The starting design is a nanobody aimed at a BON domain-containing protein from Geodermatophilus obscurus. It sits against a largely helical surface of the target, using all three CDRs and part of its framework.

Target sequence: MSEMSTDRSPELGQYEIRLEGRLHSRWAAWFDGMSLTNESDGTTVLSGPVVDQAALHGLLQKVRDAGLPLISVAQVDPPRPMCPAPSLADPSTHTGRST

Starting nanobody: QVQLQESGGGLVEAGGSLRLSCLGSGLISTITIVGWFRQAPGKEREFVASISWSGGRTNYADSVKGRFTISRDNAKNTVYLQMSSLKPEDTAVYYCAGPLYGGEDVWGQGTQVTVSS

Structure prediction before any mutation:
């Protein structure tokens, strides 16, 4: 299924995963290439797009294997509206004519 | 304290194989991931492969996928890197490392791998 426009970008959007402890950025590869940042409070934040639920769970398994306590998992900015159903959208949804 | 020590490097012809070992000693349980990195002359250290100590999950650099295999032996506190189909581009000092969480990583001294054509 190749779509010209929006890339295969994240269906789940941008995520931030916080772990207790500090990791040097050289370990970013362990976390499927997520960006890795150390915070001044002694935590590590992984951030980046996650393409689907399976990818999210796979990443969390990597986190579990690393042995750092998981503090939080948060979706930062959902990439799409809740209900933009294309075909079920009323044909007059876009115009002021039908309402 | 945790220490890591590499062994198994040497000279090998292109297309050949080597197995590197990374022996952990001391409080090895504080290391949850062990990774191999390599550094060719004049280049920065680059990631090669890593394995989790408890879960056995692995990750590989694209340049070594299909040629290198990382594994571990819990009874011996040892992580292995089996290298096959070696190329001259694989020539480097290979280091094993593990994160210490809240400090610097633990590094071995490195072992030289030289692949001749």
């Amino acid at each position: 299924m190749s779509e010209m426009s929006t890339d295969r970008s994240p269906e789940l959007g941008q995520y931030e995963i916080r772990l207790e402890g500090r990791l040097h950025s050289r370990w970013a590869a362990w976390f499927d290439g997520m960006s890795l940042t150390n915070e001044s409070d002694g935590t590590t934040v992984l951030s980046g797009p996650v393409v689907d639920q399976a990818a999210l769970h796979g990443l969390l398994q990597k986190v579990r294997d690393a042995g750092l306590p998981l503090i939080s998992v948060a979706q930062v900015d959902p990439p799409r509206p809740m209900c933009p159903a294309p075909s079920l959208a009323d044909p007059s949804t876009h115009t002021g004519r039908s309402t | 304290q945790v220490q890591l020590q590499e062994s198994g490097g040497g000279l090998v012809e292109a297309g050949g194989s080597l197995r590197l070992s990374c022996l952990g000693s001391g409080l090895i349980s504080t290391i949850t991931i062990v990774g191999w990195f390599r550094q060719a002359p004049g280049k920065e250290r680059e990631f090669v492969a890593s394995i989790s100590w408890s879960g056995g999950r692995t990750n590989y650099a694209d340049s070594v996928k299909g040629r290198f295999t990382i594994s571990r032996d819990n009874a011996k506190n040892t992580v292995y890197l089996q290298m096959s189909s070696l190329k001259p581009e694989d020539t480097a000092v290979y280091y094993c490392a593990g994160p210490l969480y809240g400090g610097e990583d633990v590094w071995g001294q490195g072992t030289q791998v030289t692949v001749s054509s």

Residues are numbered sequentially along each chain, with no antibody numbering scheme. All the structures and effects described here come from computation, and none has been measured in an experiment.

The site centers on the target's Trp27 and Trp30. The nanobody's Ile33 touches both, while Phe37, Ala97, Pro99 and Asp105 surround Trp27, and CDR2 covers Trp30. Asp105 also forms a salt bridge with the target's Arg26. Toward the edges, CDR2 reaches the target's Gln61 and Asp65, and Tyr101 in CDR3 lies against the target's loop residues Leu23 and Leu68.

The first design carries G55T in CDR2, which is predicted to be helpful. Gly55 only grazes the target's Asp65, whereas threonine rests against it and donates a hydrogen bond. The nanobody's Ser52 loses its own bond to Asp65, so the gain may come from the added packing or a better placed hydroxyl. This design becomes the current lead.

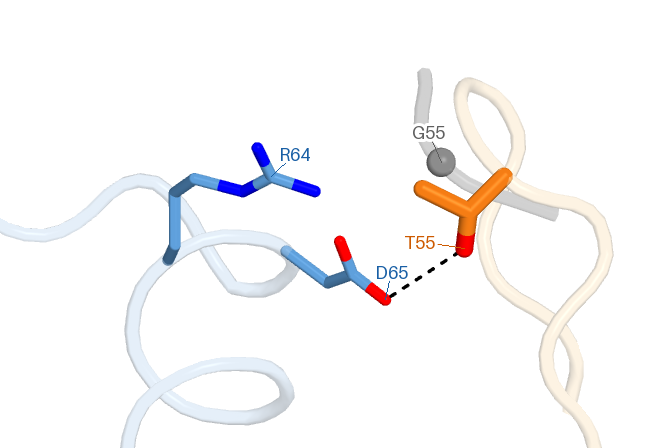
G55T beside the target's Arg64 and Asp65, with the old side chain in gray, the new one in orange and target residues in blue. The close-ups each come from a single predicted structure, whose polar contacts are dashed; some don't hold up in repeat predictions, and the text doesn't count them.

Next comes S52A/T55S, a CDR2 pair predicted to be harmless, though no improvement. Ala52 still touches the target's Trp30 and Asp65, and Ser55 keeps the hydrogen bond to Asp65 without threonine's packing. In this combination, neither the hydroxyl at 52 nor the methyl at 55 seems essential. The current lead keeps Ser52 and Thr55.

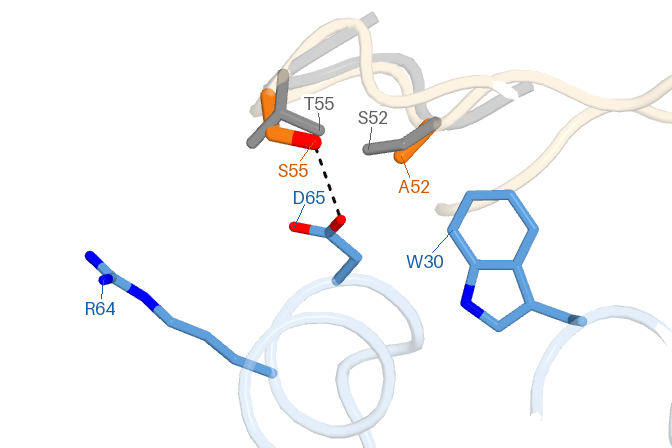
S52A/T55S with the target's Trp30, Arg64 and Asp65.

I51L/Y101W is predicted to be harmful. Position 51 in CDR2 hardly meets the target's Trp30 with either side chain. In the current lead, Tyr101 lies against the target's Leu23 and Leu68 and hydrogen bonds to the backbones of Arg22 and Ala66. Tryptophan gives up those bonds and Leu23, settling against Gly67, Leu68 and Pro69. That shift could explain the result, but the substitutions were not tried separately.

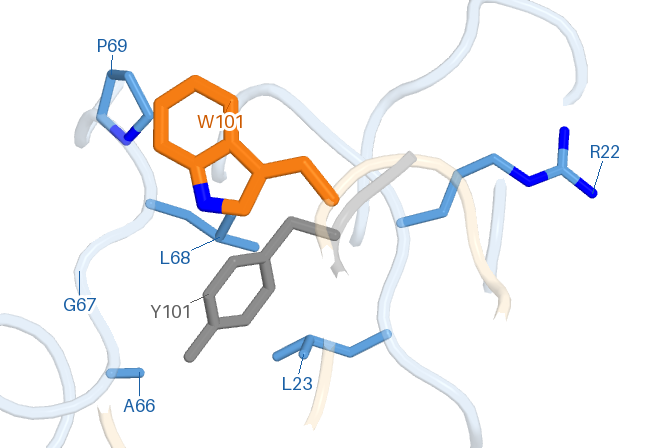
Y101W among the target's Arg22, Leu23, Ala66, Gly67, Leu68 and Pro69.

With S54R in CDR2, the predicted effect is neutral. Serine just brushes the target's Asp65, and arginine does little more, skimming Arg64 and Asp65 without forming a salt bridge. The backbone bond between the nanobody's Tyr101 and the target's Arg22 disappears at no evident cost. Ser54 stays.

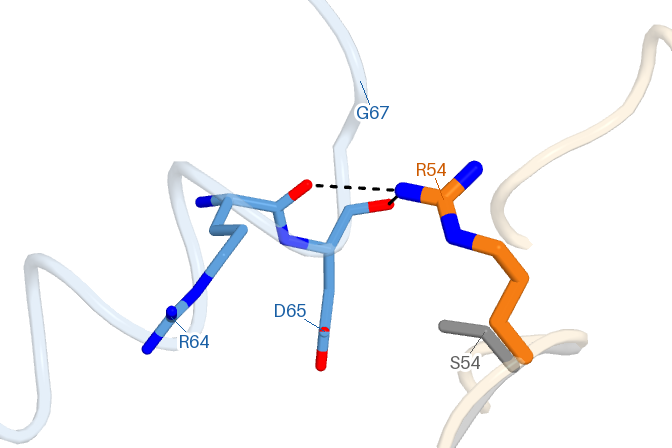
S54R near the target's Arg64, Asp65 and Gly67.

The opposite charge, S54D, is also predicted to be harmless and is not kept. Aspartate makes no lasting contact with the target, and the same Tyr101 backbone bond is lost. Since neither charge matters much, position 54 probably lies too far out to contribute.

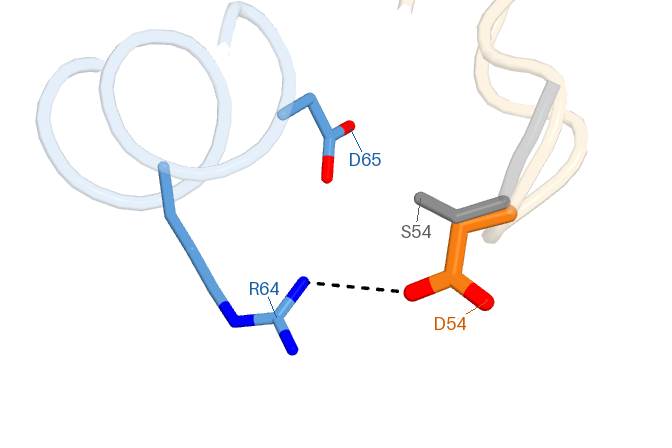
S54D near the target's Arg64 and Asp65.

N59Y, at the end of CDR2, is predicted to be harmful. Asn59 rests on the target's Trp30 and hydrogen bonds to the backbone of Ala29. Tyrosine touches both residues but loses the bond, which suggests that a short polar group suits this spot better than a ring. Elsewhere, the nanobody's Thr32 gains contact with the target's Gly67, and Tyr101 again loses its bond to Arg22.

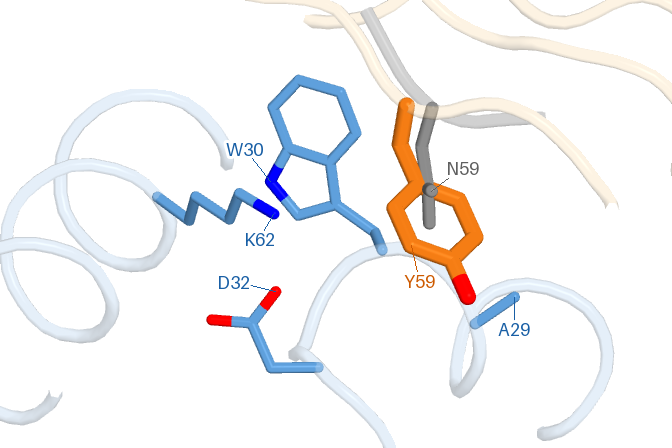
N59Y with the target's Ala29, Trp30, Asp32 and Lys62.

R57M in CDR2 is predicted to be harmful. In the current lead, Arg57 lies along the target's Trp30, Gln61 and Lys62 and forms a salt bridge with Asp65. Methionine retains only Trp30 and Lys62. The nanobody's Thr32 picks up the target's Gly67, while Tyr101 loses Leu23 and its bond to Ala66. With changes this widespread, the penalty cannot be pinned on the missing charge.

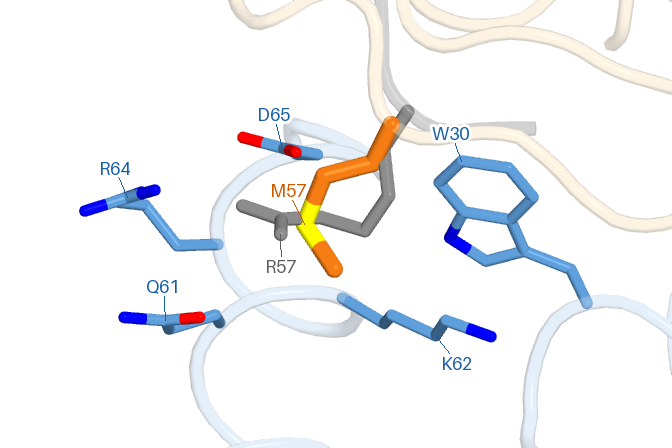
R57M with the target's Trp30, Gln61, Lys62, Arg64 and Asp65.

For D105V in CDR3, the prediction is very harmful. Asp105 pairs with the target's Arg26 and both touches and hydrogen bonds to Trp27. Valine can supply neither the charge nor a hydrogen bond acceptor on its side chain, and the modelled complex has no reliable arrangement. The aspartate looks like an anchor for the interface.

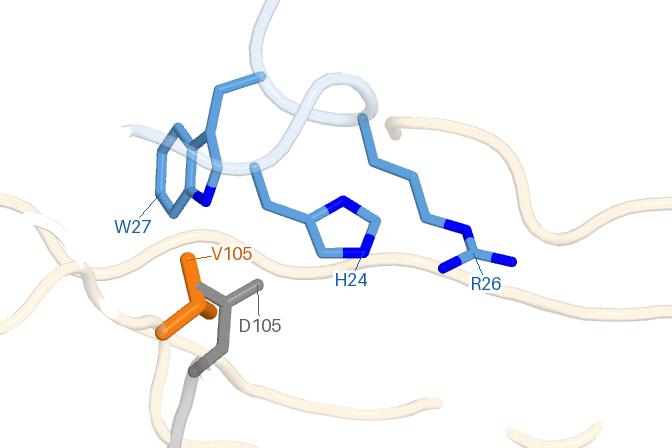
D105V beside the target's His24, Arg26 and Trp27.

S52M is predicted to be very harmful as well. Methionine keeps serine's contacts with the target's Trp30 and Asp65 and even adds Ala66, but its neighbors pay for it. On the nanobody, Ile33 loses Ala66, Thr55 loses its bond to Asp65, and Arg57 loses Lys62. The likely cause is that a long side chain wedges apart surfaces that fit closely around serine.

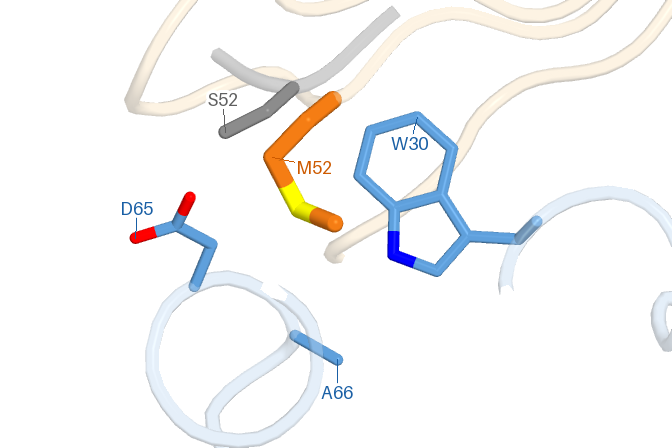
S52M against the target's Trp30, Asp65 and Ala66.

The pair S52F/Y101P is predicted to be severely harmful, and leaves no dependable structure to inspect. Phenylalanine puts a ring where serine fits against the target's Trp30 and Asp65. Proline removes the ring that lay on Leu23 and Leu68, and also constrains the CDR3 backbone. Crowding at 52 would agree with the methionine result, but either substitution could be responsible.

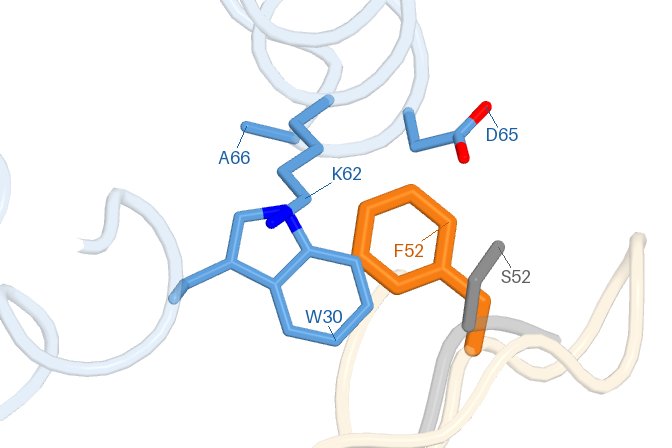
S52F with the target's Trp30, Lys62, Asp65 and Ala66.

P99F in CDR3 is predicted to be helpful. Proline touches the target's Leu23 and Trp27, and phenylalanine keeps both while extending to Leu68, apparently filling this hydrophobic patch more completely. The nanobody's Tyr101 gains Pro69 but gives up Leu23 and its bonds to Arg22 and Ala66, so those contacts are evidently dispensable here. The current lead is now G55T/P99F.

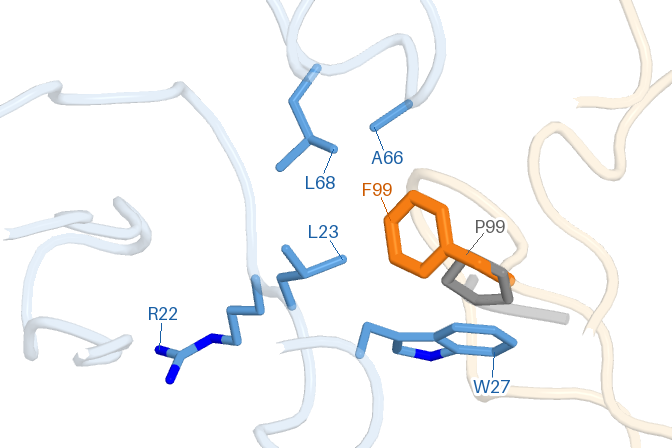
P99F among the target's Arg22, Leu23, Trp27, Ala66 and Leu68.

On that background, S52N/Y101F is predicted to be very harmful. In the current lead, Ser52 once more hydrogen bonds to the target's Asp65, and Tyr101 rests on Leu68 and Pro69. The variant yields no trustworthy placement. Phenylalanine preserves the ring at 101, so I suspect that even asparagine is too large at 52, although this pair cannot establish it.

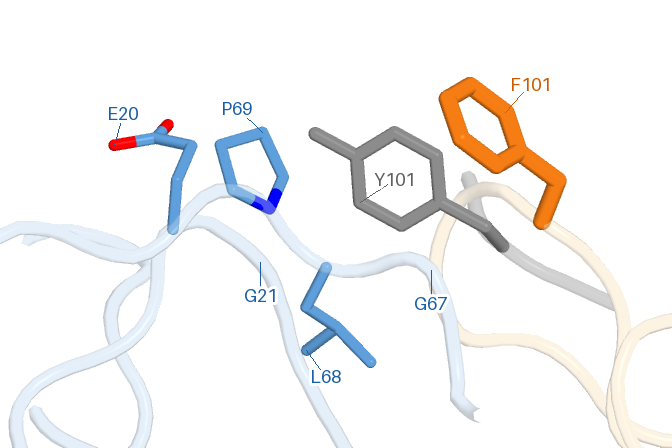
Y101F, laid onto the earlier design's pose, with the target's Glu20, Gly21, Gly67, Leu68 and Pro69.

I33L/L100R is predicted to be helpful. Leu33 in CDR1 touches the same target residues as isoleucine, namely Trp27, Trp30 and Ala66, and position 100 in CDR3 has no persistent target contact before or after. The contacts therefore do not explain the gain, and neither substitution can take the credit alone. Both join the current lead.

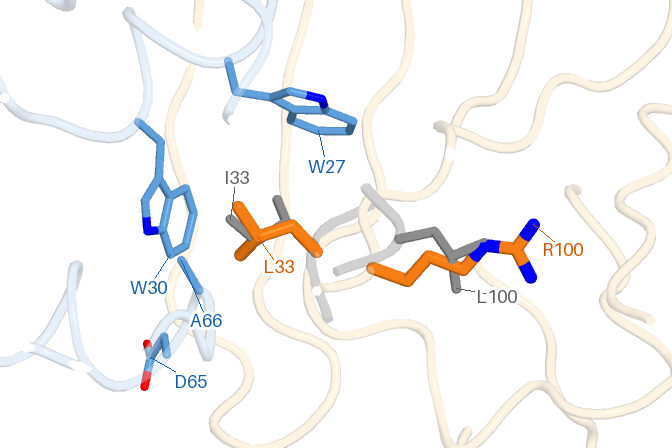
I33L/L100R with the target's Trp27, Trp30, Asp65 and Ala66.

L33M/S52Y is predicted to be strongly harmful. Met33 holds on to the target's two tryptophans but loses Ala66. Tyr52 reaches Ala66 and trades serine's bond to Asp65 for one to the backbone of Lys62. Meanwhile, the nanobody's Thr55 comes away from Asp65 and Arg57 loses its bond to Gln61. This resembles the disruption from S52M, although Met33 may contribute.

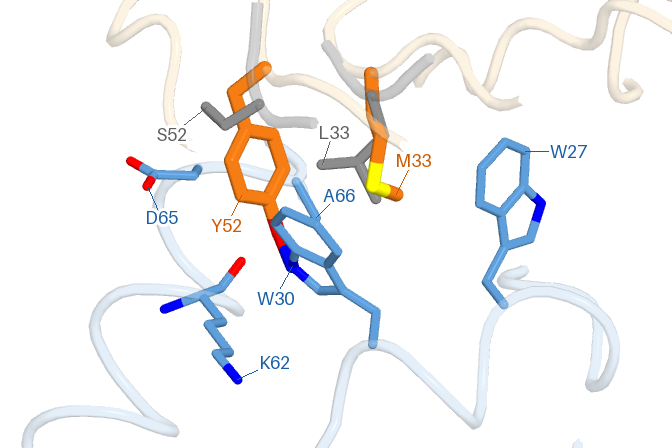
L33M/S52Y with the target's Trp27, Trp30, Lys62, Asp65 and Ala66.

D105W is predicted to be very harmful. Tryptophan cannot replace the salt bridge to the target's Arg26 or accept the hydrogen bond from Trp27, and no convincing complex emerges. Small and large hydrophobic side chains have now both fared badly here, which points to a need for aspartate's polar interactions.

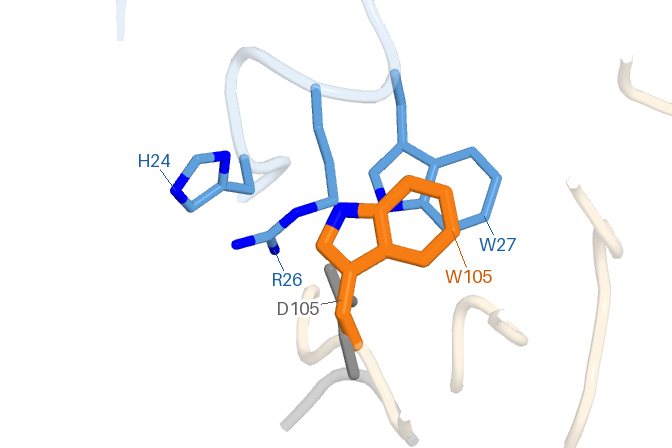
D105W, laid onto the earlier design's pose, beside the target's His24, Arg26 and Trp27.

R57T is predicted to be harmless, with no gain to carry forward. Threonine keeps only the contact with the target's Trp30, dropping Lys62, the hydrogen bond to Gln61 and the salt bridge to Asp65. Arginine's extensive contacts thus seem to be worth less than they look. They do not explain why threonine is tolerated when methionine was not, though the two were tried on different backgrounds.

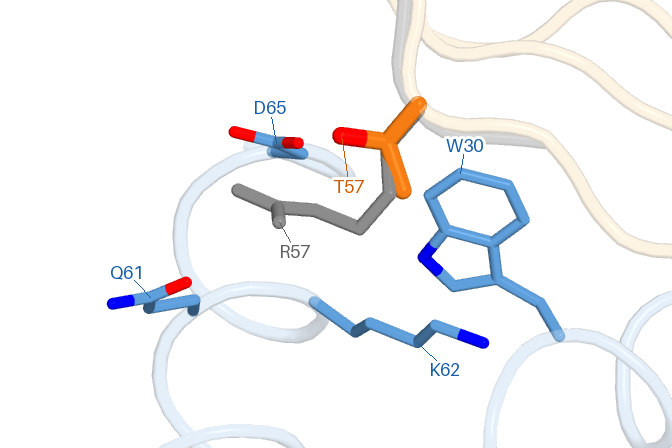
R57T with the target's Trp30, Gln61, Lys62 and Asp65.

R57M/G98D is predicted to be highly harmful. Met57 again lies on the target's Trp30 and Lys62 without arginine's polar bonds. Position 98 in CDR3 only skims Trp27 as either residue, and the nanobody's Phe99 gains the target's Ala66. R57M was already unfavorable in an earlier background, and replacing a flexible glycine with a charged residue may strain the loop, but their shares are unknown.

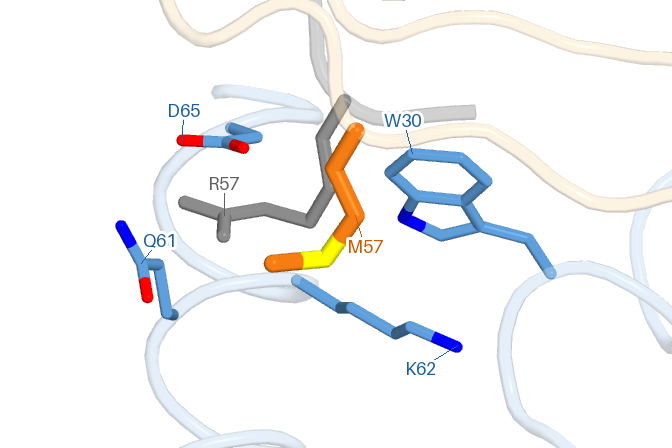
R57M with the target's Trp30, Gln61, Lys62 and Asp65.

The best design overall is I33L/G55T/P99F/L100R. It is predicted to be far better than the starting nanobody, and its interface is modelled with confidence.

Final nanobody: QVQLQESGGGLVEAGGSLRLSCLGSGLISTITLVGWFRQAPGKEREFVASISWSTGRTNYADSVKGRFTISRDNAKNTVYLQMSSLKPEDTAVYYCAGFRYGGEDVWGQGTQVTVSS

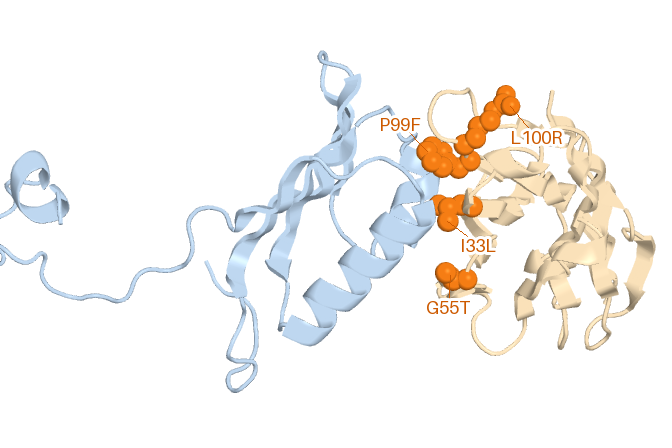
The final complex, with the target in pale blue, the nanobody in pale orange and the side chains that differ from the start as orange spheres.

For this target, the predictions favor hydrophobic cover over Trp27 and Trp30, with polar anchors on either side. On the nanobody, that means an aliphatic residue at 33 spanning the tryptophans and a phenylalanine at 99 bridging the target's Leu23, Trp27 and Leu68. It also means Asp105 facing the target's Arg26 and Trp27, Asn59 bonding to the backbone of Ala29, and a small hydroxyl residue at 55 for Asp65. Tyr101, which ends up against the target's Glu20, Leu68 and Pro69, is the cautious choice, although it was never changed alone. Arg100 accompanies Leu33 without a clear interface role.

The predictions leave freedom at nanobody position 54 and some at 57, where threonine can stand in for arginine but methionine is disfavored. They weigh most heavily against hydrophobic replacements for Asp105 and against anything larger than serine at 52, where the extra contacts of a bulky side chain come at the expense of its neighbors.